# Designing an antibody Fv against a Streptomyces adhesin domain-containing protein

The target is a Streptomyces adhesin domain-containing protein, or possibly one domain of it: MDIRGGLKRGALTVDVNCQGKGQLTVMVKPVGLNFSLKCVDGKVTSTSNQLELKRTREHGTVSVTAPSRVRWALTVGR

The starting binder is an antibody Fv: VH: EVQLVESGAEVKKPGSSVKVSCKASGYTFTYRYIHWVRQAPGQGLEWMGGIIIAFDAAYYAQKFQGRVTITADESTSTAYMELSSLRSEDTAVYYCARLISFGDPDFDVWGQGTTVTVSS VL: QSALTQPASVSGSLGQSVTISCTGTSSDVRYLDFLSWYQQHPGKAPNLMIYETTPASGVSNRFSGSKSGNTASLTISGLQAEDEADYYCSSQVNVNNIVFGGGTKLTVL

Co-folded model of the target and the binder:
């Protein structure tokens, strides 16, 4: 999934919510952010990640890997 | 041999800043991550932040947001941590540590520690 | 208060086994998923002992990790005098939140 407008210098925030039993993995390229979130049935699990980018990048992608029973939402912000 | 060597001890006044260096050797600097952990006298370990060196992307503990700046210089294989607006509570030993796997707290090599004393 | 709770001290006799606990204080499921253990002798930098449940490179297999429910455990078998140190568990919740437990002082009797 492409990040519209690329990855601008300054704050980068990646917020993830998930529900359903399984592990969700997020990767943001090219910055190399990689984290996992253990999702559970019956409640929403959330995580927020903030980085300071020292350089603007014209292109960035976010990818999410999760079992099909895991429902998730992801937001990329400044 | 993989080593992280930190800069020497510092004595600082409240309100000033300190910048600690961490020079890496024995491995490809850009393939790993450098984090900073401090320890006040008689206290436990407190994580401050780190940097993805290859992508020049820093991240910080919320407690230190706005006061800490973490940088790296690839040409000298050196990471830096600068802490501003110092107070007596910032008196601690400041460690740099190499993280092998991003997303896991596996700090396999540590610097010797830099003692920073903030006295009024 | 840390999100990872450890007892302040434990003790054991030479040759025995001792277990140090690390308990998550929140329902955040990430605190025990990727947990490491560190040993620190007085005046020295911490040393990585356990990554997840197995000894780190060069670390004796006398050290082992396990987890059950909301508690991770470090077990040291065949206790030796040099095992007397402070021990910390650590986990990463997100990129802005790496947590250490409060530390456990191990005394070898």
């Amino acid at each position: 999934m492409d990040i519209r407008g690329g990855l601008k210098r300054g704050a980068l925030t990646v917020d993830v919510n998930c529900q359903g039993k399984g592990q969700l993995t997020v990767m943001v390229k090219p910055v190399g952010l990689n984290f996992s979130l253990k999702c559970v049935d019956g409640k929403v699990t959330s995580t927020s990640n903030q980085l300071e980018l020292k350089r603007t990048r014209e292109h960035g992608t976010v990818s999410v890997t999760a079992p099909s029973r895991v429902r998730w939402a992801l937001t990329v912000g400044r | 041999e993989v080593q992280l060597v930190e800069s020497g001890a510092e004595v600082k006044k409240p309100g000033s800043s300190v910048k600690v260096s961490c020079k890496a050797s024995g491995y490809t600097f850009t393939y790993r991550y450098i984090h900073w952990v401090r320890q006040a006298p008689g206290q436990g370990l407190e994580w401050m932040g780190g940097i993805i060196i290859a992508f020049d992307a820093a991240y910080y503990a919320q407690k230190f947001q706005g006061r800490v700046t973490i940088t790296a210089d690839e040409s000298t294989s050196t990471a830096y941590m600068e802490l501003s607006s110092l107070r007596s509570e910032d008196t601690a030993v400041y460690y740099c540590a190499r993280l092998i796997s991003f997303g896991d707290p596996d700090f396999d090599v540590w610097g010797q520690g830099t003692t920073v004393t903030v006295s009024s | 208060q840390s999100a990872l709770t450890q007892p302040a001290s434990v003790s054991g006799s030479l040759g025995q086994s001792v277990t140090i606990s690390c308990t998550g204080t929140s329902s955040d499921v990430r605190y025990l998923d990727f947990l490491s253990w560190y040993q620190q002798h007085p005046g020295k930098a911490p040393n990585l002992m356990i990554y997840e449940t197995t000894p780190a490179s060069g670390v004796s297999n006398r050290f082992s990790g396990s987890k059950s429910g909301n508690t991770a455990s470090l077990t040291i078998s065949g206790l030796q005098a040099e095992d007397e140190a402070d021990y910390y568990c650590s986990s990463q919740v997100n990129v802005n939140n790496i947590v250490f437990g409060g530390g456990t002082k191990l005394t070898v009797l």

The site consists mostly of β-strands, within target stretches Gln23–Lys38 and Thr45–Arg57. It offers hydrophobic side chains (Leu33, Leu51), polar ones (Asn34, Asn49) and positive charges (Lys38, Lys54).

Binder residues carry H: or L: for heavy or light chain, and target residues have no prefix. Numbering is sequential along each chain. All structures and outcomes are computed, with binding judged by a prediction model's score rather than by experiment. Each trial modifies the working design, the best so far.

## 1. H:Phe102Met and L:Val95Ile

These positions lie in CDR-H3 and CDR-L3, and the starting design has no reliable pose from which to read contacts. Predicted binding is stronger, and this becomes the working design. H:Met102 rests against Leu33 and Asn34, while L:Ile95 contacts Leu33 and Asn49, with a backbone hydrogen bond to the latter. Hydrophobic packing around Leu33 may anchor the pose, though neither substitution can be credited alone.

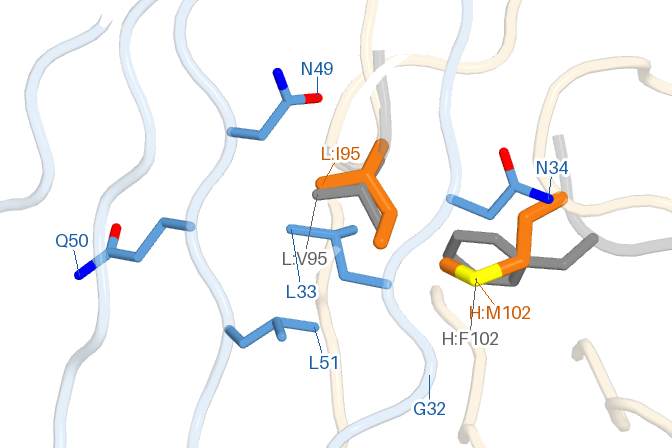
H:Phe102Met and L:Val95Ile near Leu33, Asn34 and Asn49, with old side chains gray, new ones orange and target residues blue. In every panel, a dashed line is a polar contact in that particular model; only those that persist from model to model count as bonds in the text.

## 2. H:Gly103Leu and L:Asn94Pro

H:Gly103 in CDR-H3 grazes Asn34, and L:Asn94 in CDR-L3 hydrogen-bonds to the Ser48 backbone. The variant is far inferior by the score and has no reliable pose. Proline cannot reproduce asparagine's hydrogen bond, a plausible cause, although leucine may contribute.

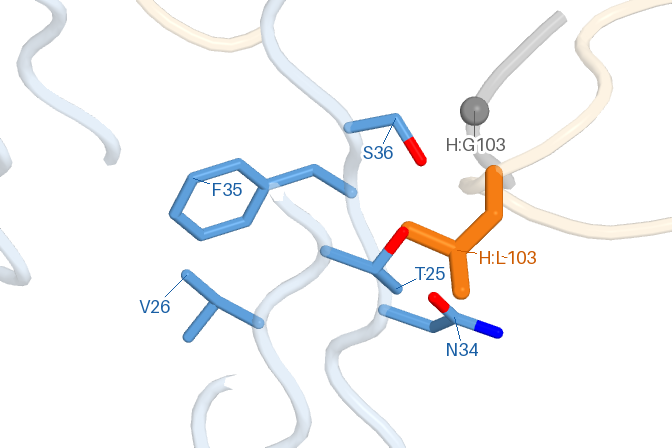
H:Gly103Leu overlaid on the earlier pose, near Asn34 and Phe35.

## 3. L:Asp33Gly

This CDR-L1 aspartate lies against Lys38. Predicted binding is essentially unchanged, so the working design stays. Glycine hardly reaches Lys38, suggesting that the contact is dispensable here.

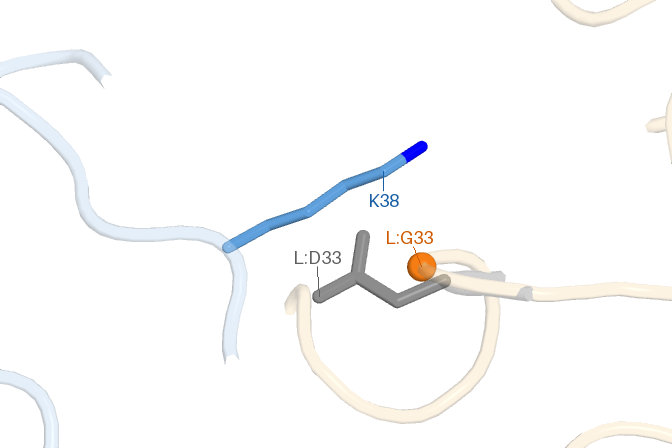
L:Asp33Gly beside Lys38.

## 4. H:Met102Thr and L:Ile95Thr

Both original residues contact Leu33. Predicted binding is much weaker, and the pose becomes uncertain. Threonine is smaller and more polar, so it probably covers Leu33 poorly from one or both positions.

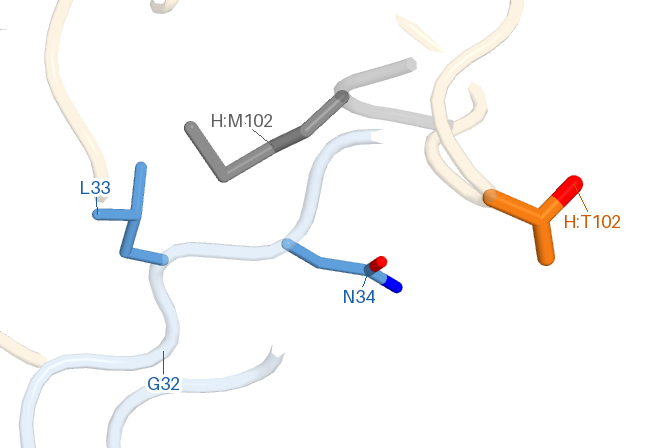
H:Met102Thr overlaid on the earlier pose, near Leu33 and Asn34.

## 5. H:Ile52Leu and L:Phe34Arg

H:Ile52 in CDR-H2 touches Gly32, while L:Phe34 in CDR-L1 meets Ser36 and Lys38. The variant is about level by the score and is not kept. Leucine preserves the Gly32 contact, whereas arginine only brushes Gln23 and Ser36, so the aromatic packing seems nonessential.

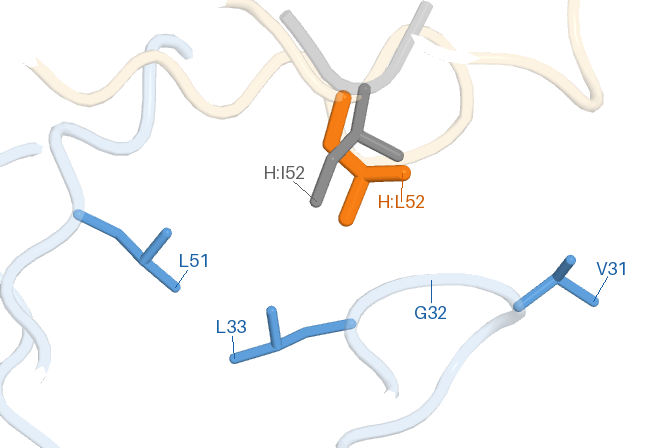
H:Ile52Leu near Gly32 and Leu51.

## 6. H:Asp56Ala

This CDR-H2 aspartate lies against Lys54, their backbones hydrogen-bonded. The substitution is expected to hurt, and no dependable pose emerges. Alanine could still make the backbone bond, which suggests that the side chain matters, perhaps through its negative charge.

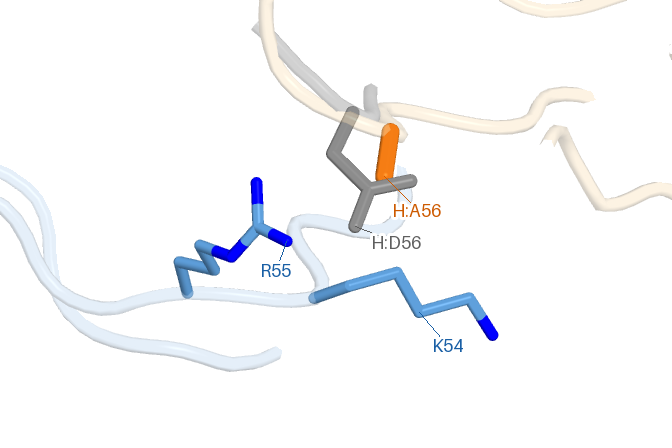
H:Asp56Ala beside Lys54 and Arg55.

## 7. H:Tyr33Leu and L:Asn94Gln

H:Tyr33 in CDR-H1 has no consistent target contact, while L:Asn94 bonds to the Ser48 backbone. Predicted binding is far weaker, without a reliable pose. Glutamine's extra length may misplace its amide, or losing tyrosine may disturb the heavy-chain loops.

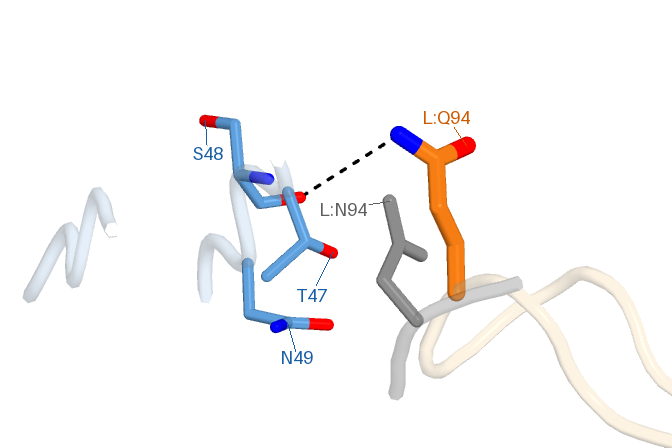
L:Asn94Gln near Thr47, Ser48 and Asn49.

## 8. L:Ile95Leu

The isoleucine contacts Leu33 and Asn49. Predicted binding is about the same, so isoleucine stays. Leucine keeps those contacts and reaches Leu51, and L:Asp33 gains a salt bridge to Lys38. Either hydrophobic isomer appears to fit, and extra contacts need not bring a gain.

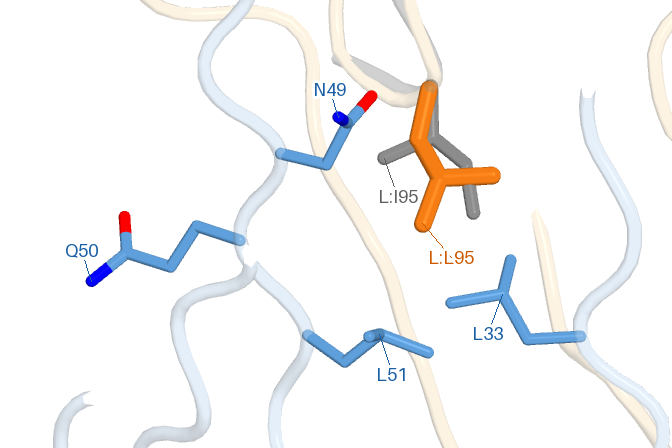
L:Ile95Leu near Leu33, Asn49 and Leu51.

## 9. H:Ala57Trp and H:Gly103His

H:Ala57 in CDR-H2 sits against Leu51, and H:Gly103 grazes Asn34. The pair is expected to hurt greatly, and the binder cannot be confidently placed. Tryptophan may overcrowd a space suited to alanine, though histidine could share the responsibility.

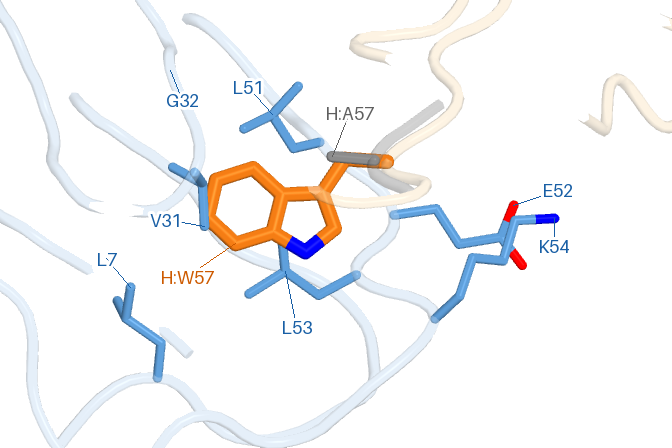
H:Ala57Trp overlaid on the earlier pose, near Val31, Leu51 and Leu53.

## 10. H:Gly103Phe

The glycine next to Asn34 now changes alone. The variant is superior by the score and becomes the working design. Phenylalanine lies against Asn34 and Phe35, probably covering strand surface that glycine leaves bare. Bulk alone at this position is therefore unlikely to explain trials 2 and 9.

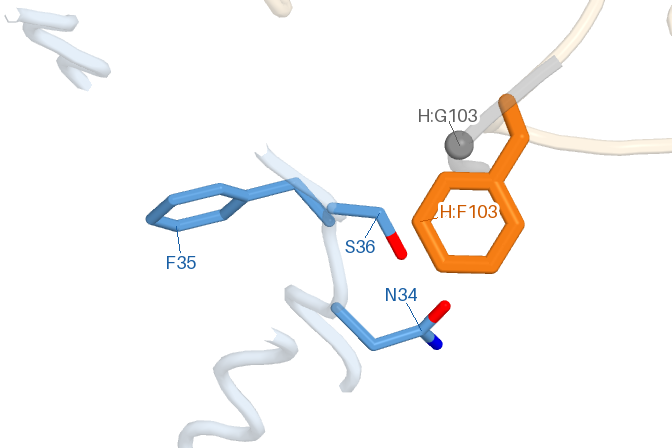
H:Gly103Phe near Asn34, Phe35 and Ser36.

## 11. H:Ile34Phe and H:Asp106Lys

Neither residue, in CDR-H1 and CDR-H3 respectively, consistently touches the target. Predicted binding is stronger, and both substitutions are carried forward. The new residues also lack steady contacts, but H:Tyr31 and H:Tyr33 gain hydrogen bonds to the backbones of Pro30 and Gly32. Meanwhile H:Asp56 loses its backbone bond to Lys54, and H:Tyr60 its bond to Glu52. The benefit seems indirect, perhaps through repositioned loops.

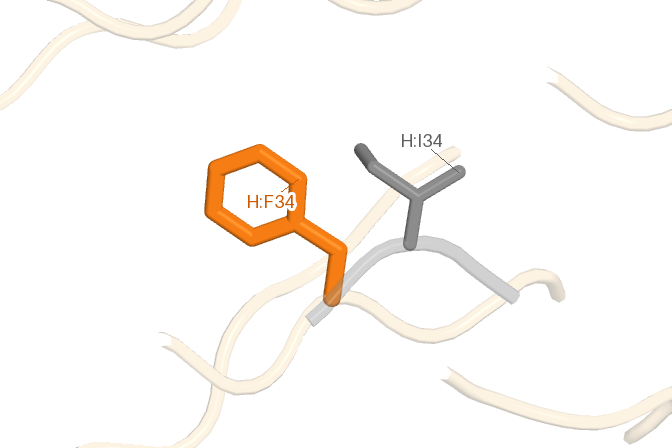
H:Ile34Phe, with no target residue close enough to draw.

## 12. H:Asp104Gln and L:Asp33Gly

H:Asp104 in CDR-H3 has no steady target contact, and L:Asp33 meets Lys38. The variant is inferior by the score. Glutamine gains no contact, glycine scarcely reaches Lys38, and H:Tyr31 loses its Pro30 bond. Since L:Asp33Gly is neutral in trial 3, suspicion falls on H:Asp104Gln, although the working design has changed since then.

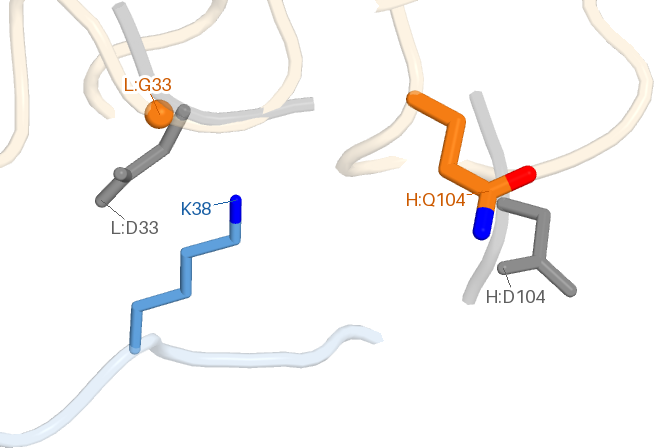
L:Asp33Gly and H:Asp104Gln, shown with Lys38.

## 13. H:Tyr33Phe and L:Ile95Val

H:Tyr33 now hydrogen-bonds to Asn34 and the Gly32 backbone, while L:Ile95 contacts Leu33 and Asn49. Predicted binding is weaker. Valine retains those contacts and adds Phe35, but phenylalanine only skims Gly32 and Asn34. The missing hydroxyl is a likely cause, though the smaller valine may also matter.

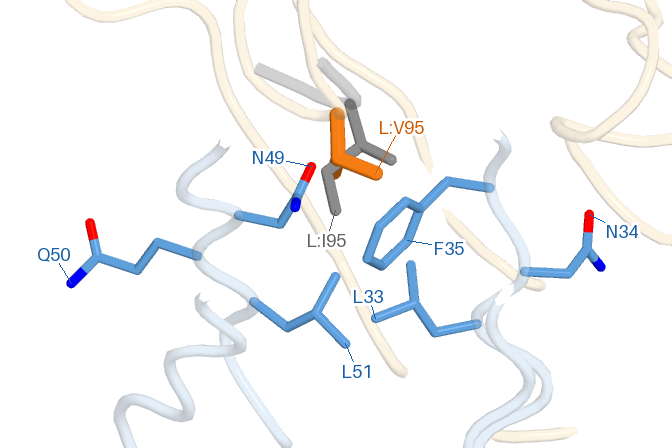
L:Ile95Val near Leu33, Phe35 and Asn49.

## 14. H:Asp56Glu and H:Pro105Phe

H:Asp56 now forms a salt bridge with Lys54, while H:Pro105 in CDR-H3 has no steady contact. The pair is expected to make little difference and is not kept. Phenylalanine gains no contact, and glutamate still touches Lys54 without the bridge. Read with trial 6, this suggests that a nearby acidic side chain suffices.

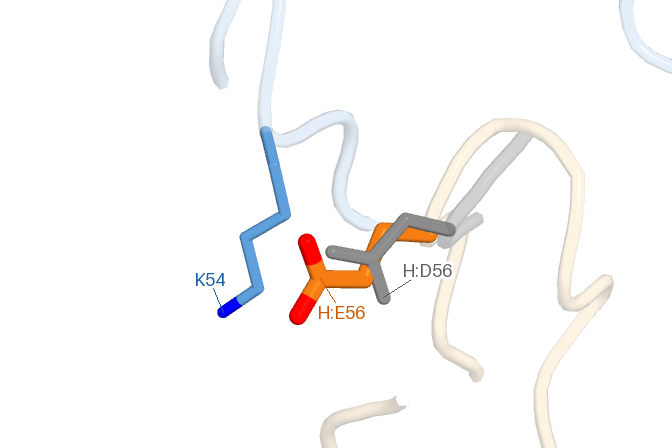
H:Asp56Glu beside Lys54.

## 15. H:Phe55Met and H:Ala57Met

In CDR-H2, H:Phe55 covers Pro30, Val31 and Arg57, and H:Ala57 touches Leu51. The variant is far inferior by the score. H:Met55 still meets Pro30 and Val31, and H:Met57 reaches Val31, Leu33, Leu51 and Leu53. However, H:Tyr31 loses its hold on Pro30 and Gly32, and H:Ile52 leaves Leu51. Bulk at H:57 may displace neighbours, consistent with trial 9, or the lost ring may matter.

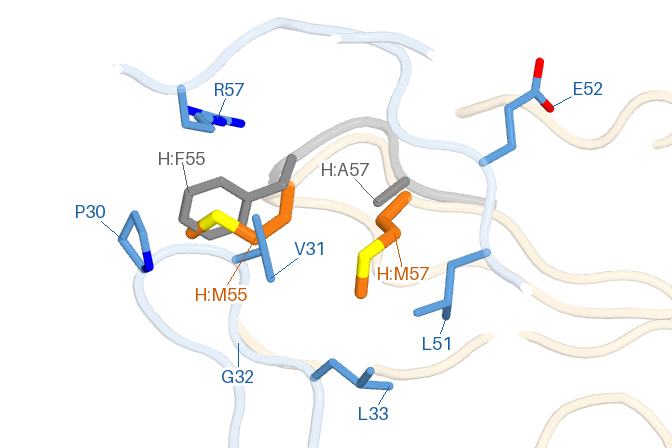
H:Phe55Met and H:Ala57Met near Pro30, Val31 and Leu51.

## 16. H:Thr30Asp

This CDR-H1 threonine has no consistent target contact. Predicted binding is similar, and threonine stays. Aspartate makes no steady contact either, which probably explains the tolerance.

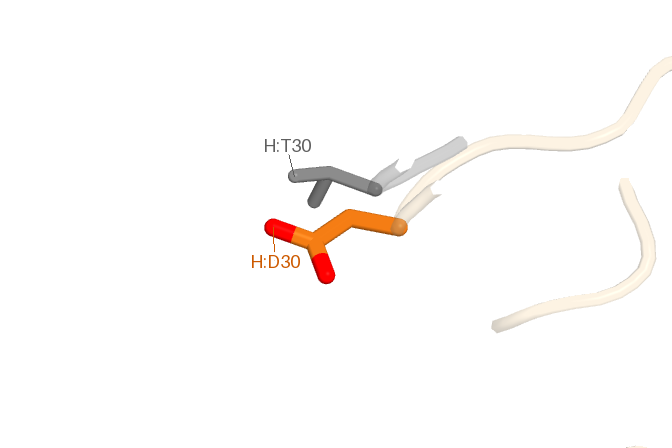
H:Thr30Asp, with no target residue close enough to draw.

## 17. H:Tyr33Ala and H:Ala54Gly

H:Tyr33 bonds to Gly32 and Asn34, while H:Ala54 in CDR-H2 lacks a steady contact. The pair is expected to hurt. Alanine loses the tyrosine's bonds, and glycine merely brushes Arg55 and Arg57. As in trial 13, those bonds probably matter, though added loop flexibility may contribute.

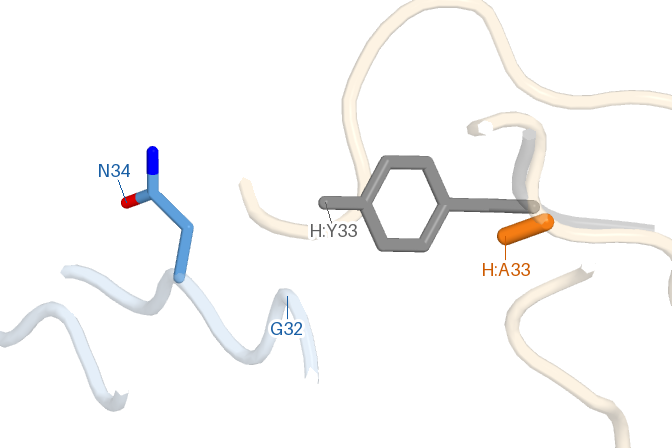
H:Tyr33Ala near Gly32 and Asn34.

## The resulting design

The best design comes from trial 11 and is far superior to the start by the score, with a confidently predicted interface. It carries H:Ile34Phe, H:Phe102Met, H:Gly103Phe, H:Asp106Lys and L:Val95Ile.

Its sequence is: VH: EVQLVESGAEVKKPGSSVKVSCKASGYTFTYRYFHWVRQAPGQGLEWMGGIIIAFDAAYYAQKFQGRVTITADESTSTAYMELSSLRSEDTAVYYCARLISMFDPKFDVWGQGTTVTVSS VL: QSALTQPASVSGSLGQSVTISCTGTSSDVRYLDFLSWYQQHPGKAPNLMIYETTPASGVSNRFSGSKSGNTASLTISGLQAEDEADYYCSSQVNINNIVFGGGTKLTVL

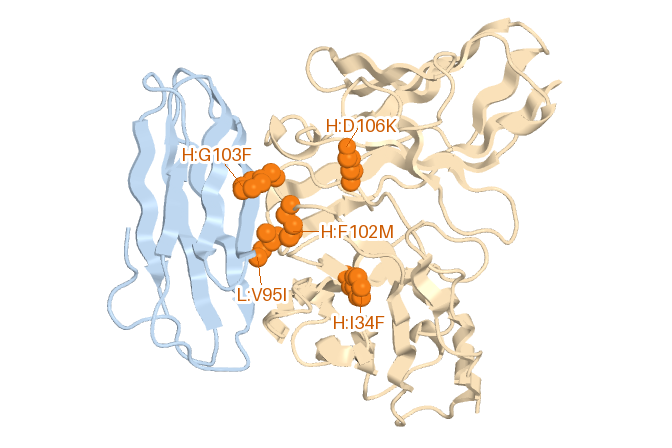
The final complex, with the target pale blue, the binder pale orange and side chains that differ from the start as orange spheres.

## What this target wants

The predictions favor hydrophobic coverage of the Leu33–Phe35 strand: methionine at H:102, phenylalanine at H:103, and isoleucine or leucine at L:95. Around this core, they favor hydrogen bonds to the target backbone from H:Tyr31, H:Tyr33 and L:Asn94, plus an acidic H:56 beside Lys54. H:Phe34 and H:Lys106 are favored as a pair, apparently acting indirectly, while contacts with Lys38 seem more negotiable.

The predictions argue against alanine at H:56. Less certainly, because the evidence comes from paired substitutions, they disfavor threonines in the hydrophobic core, bulk at H:57, and replacing H:Tyr33, H:Phe55, H:Asp104 or L:Asn94.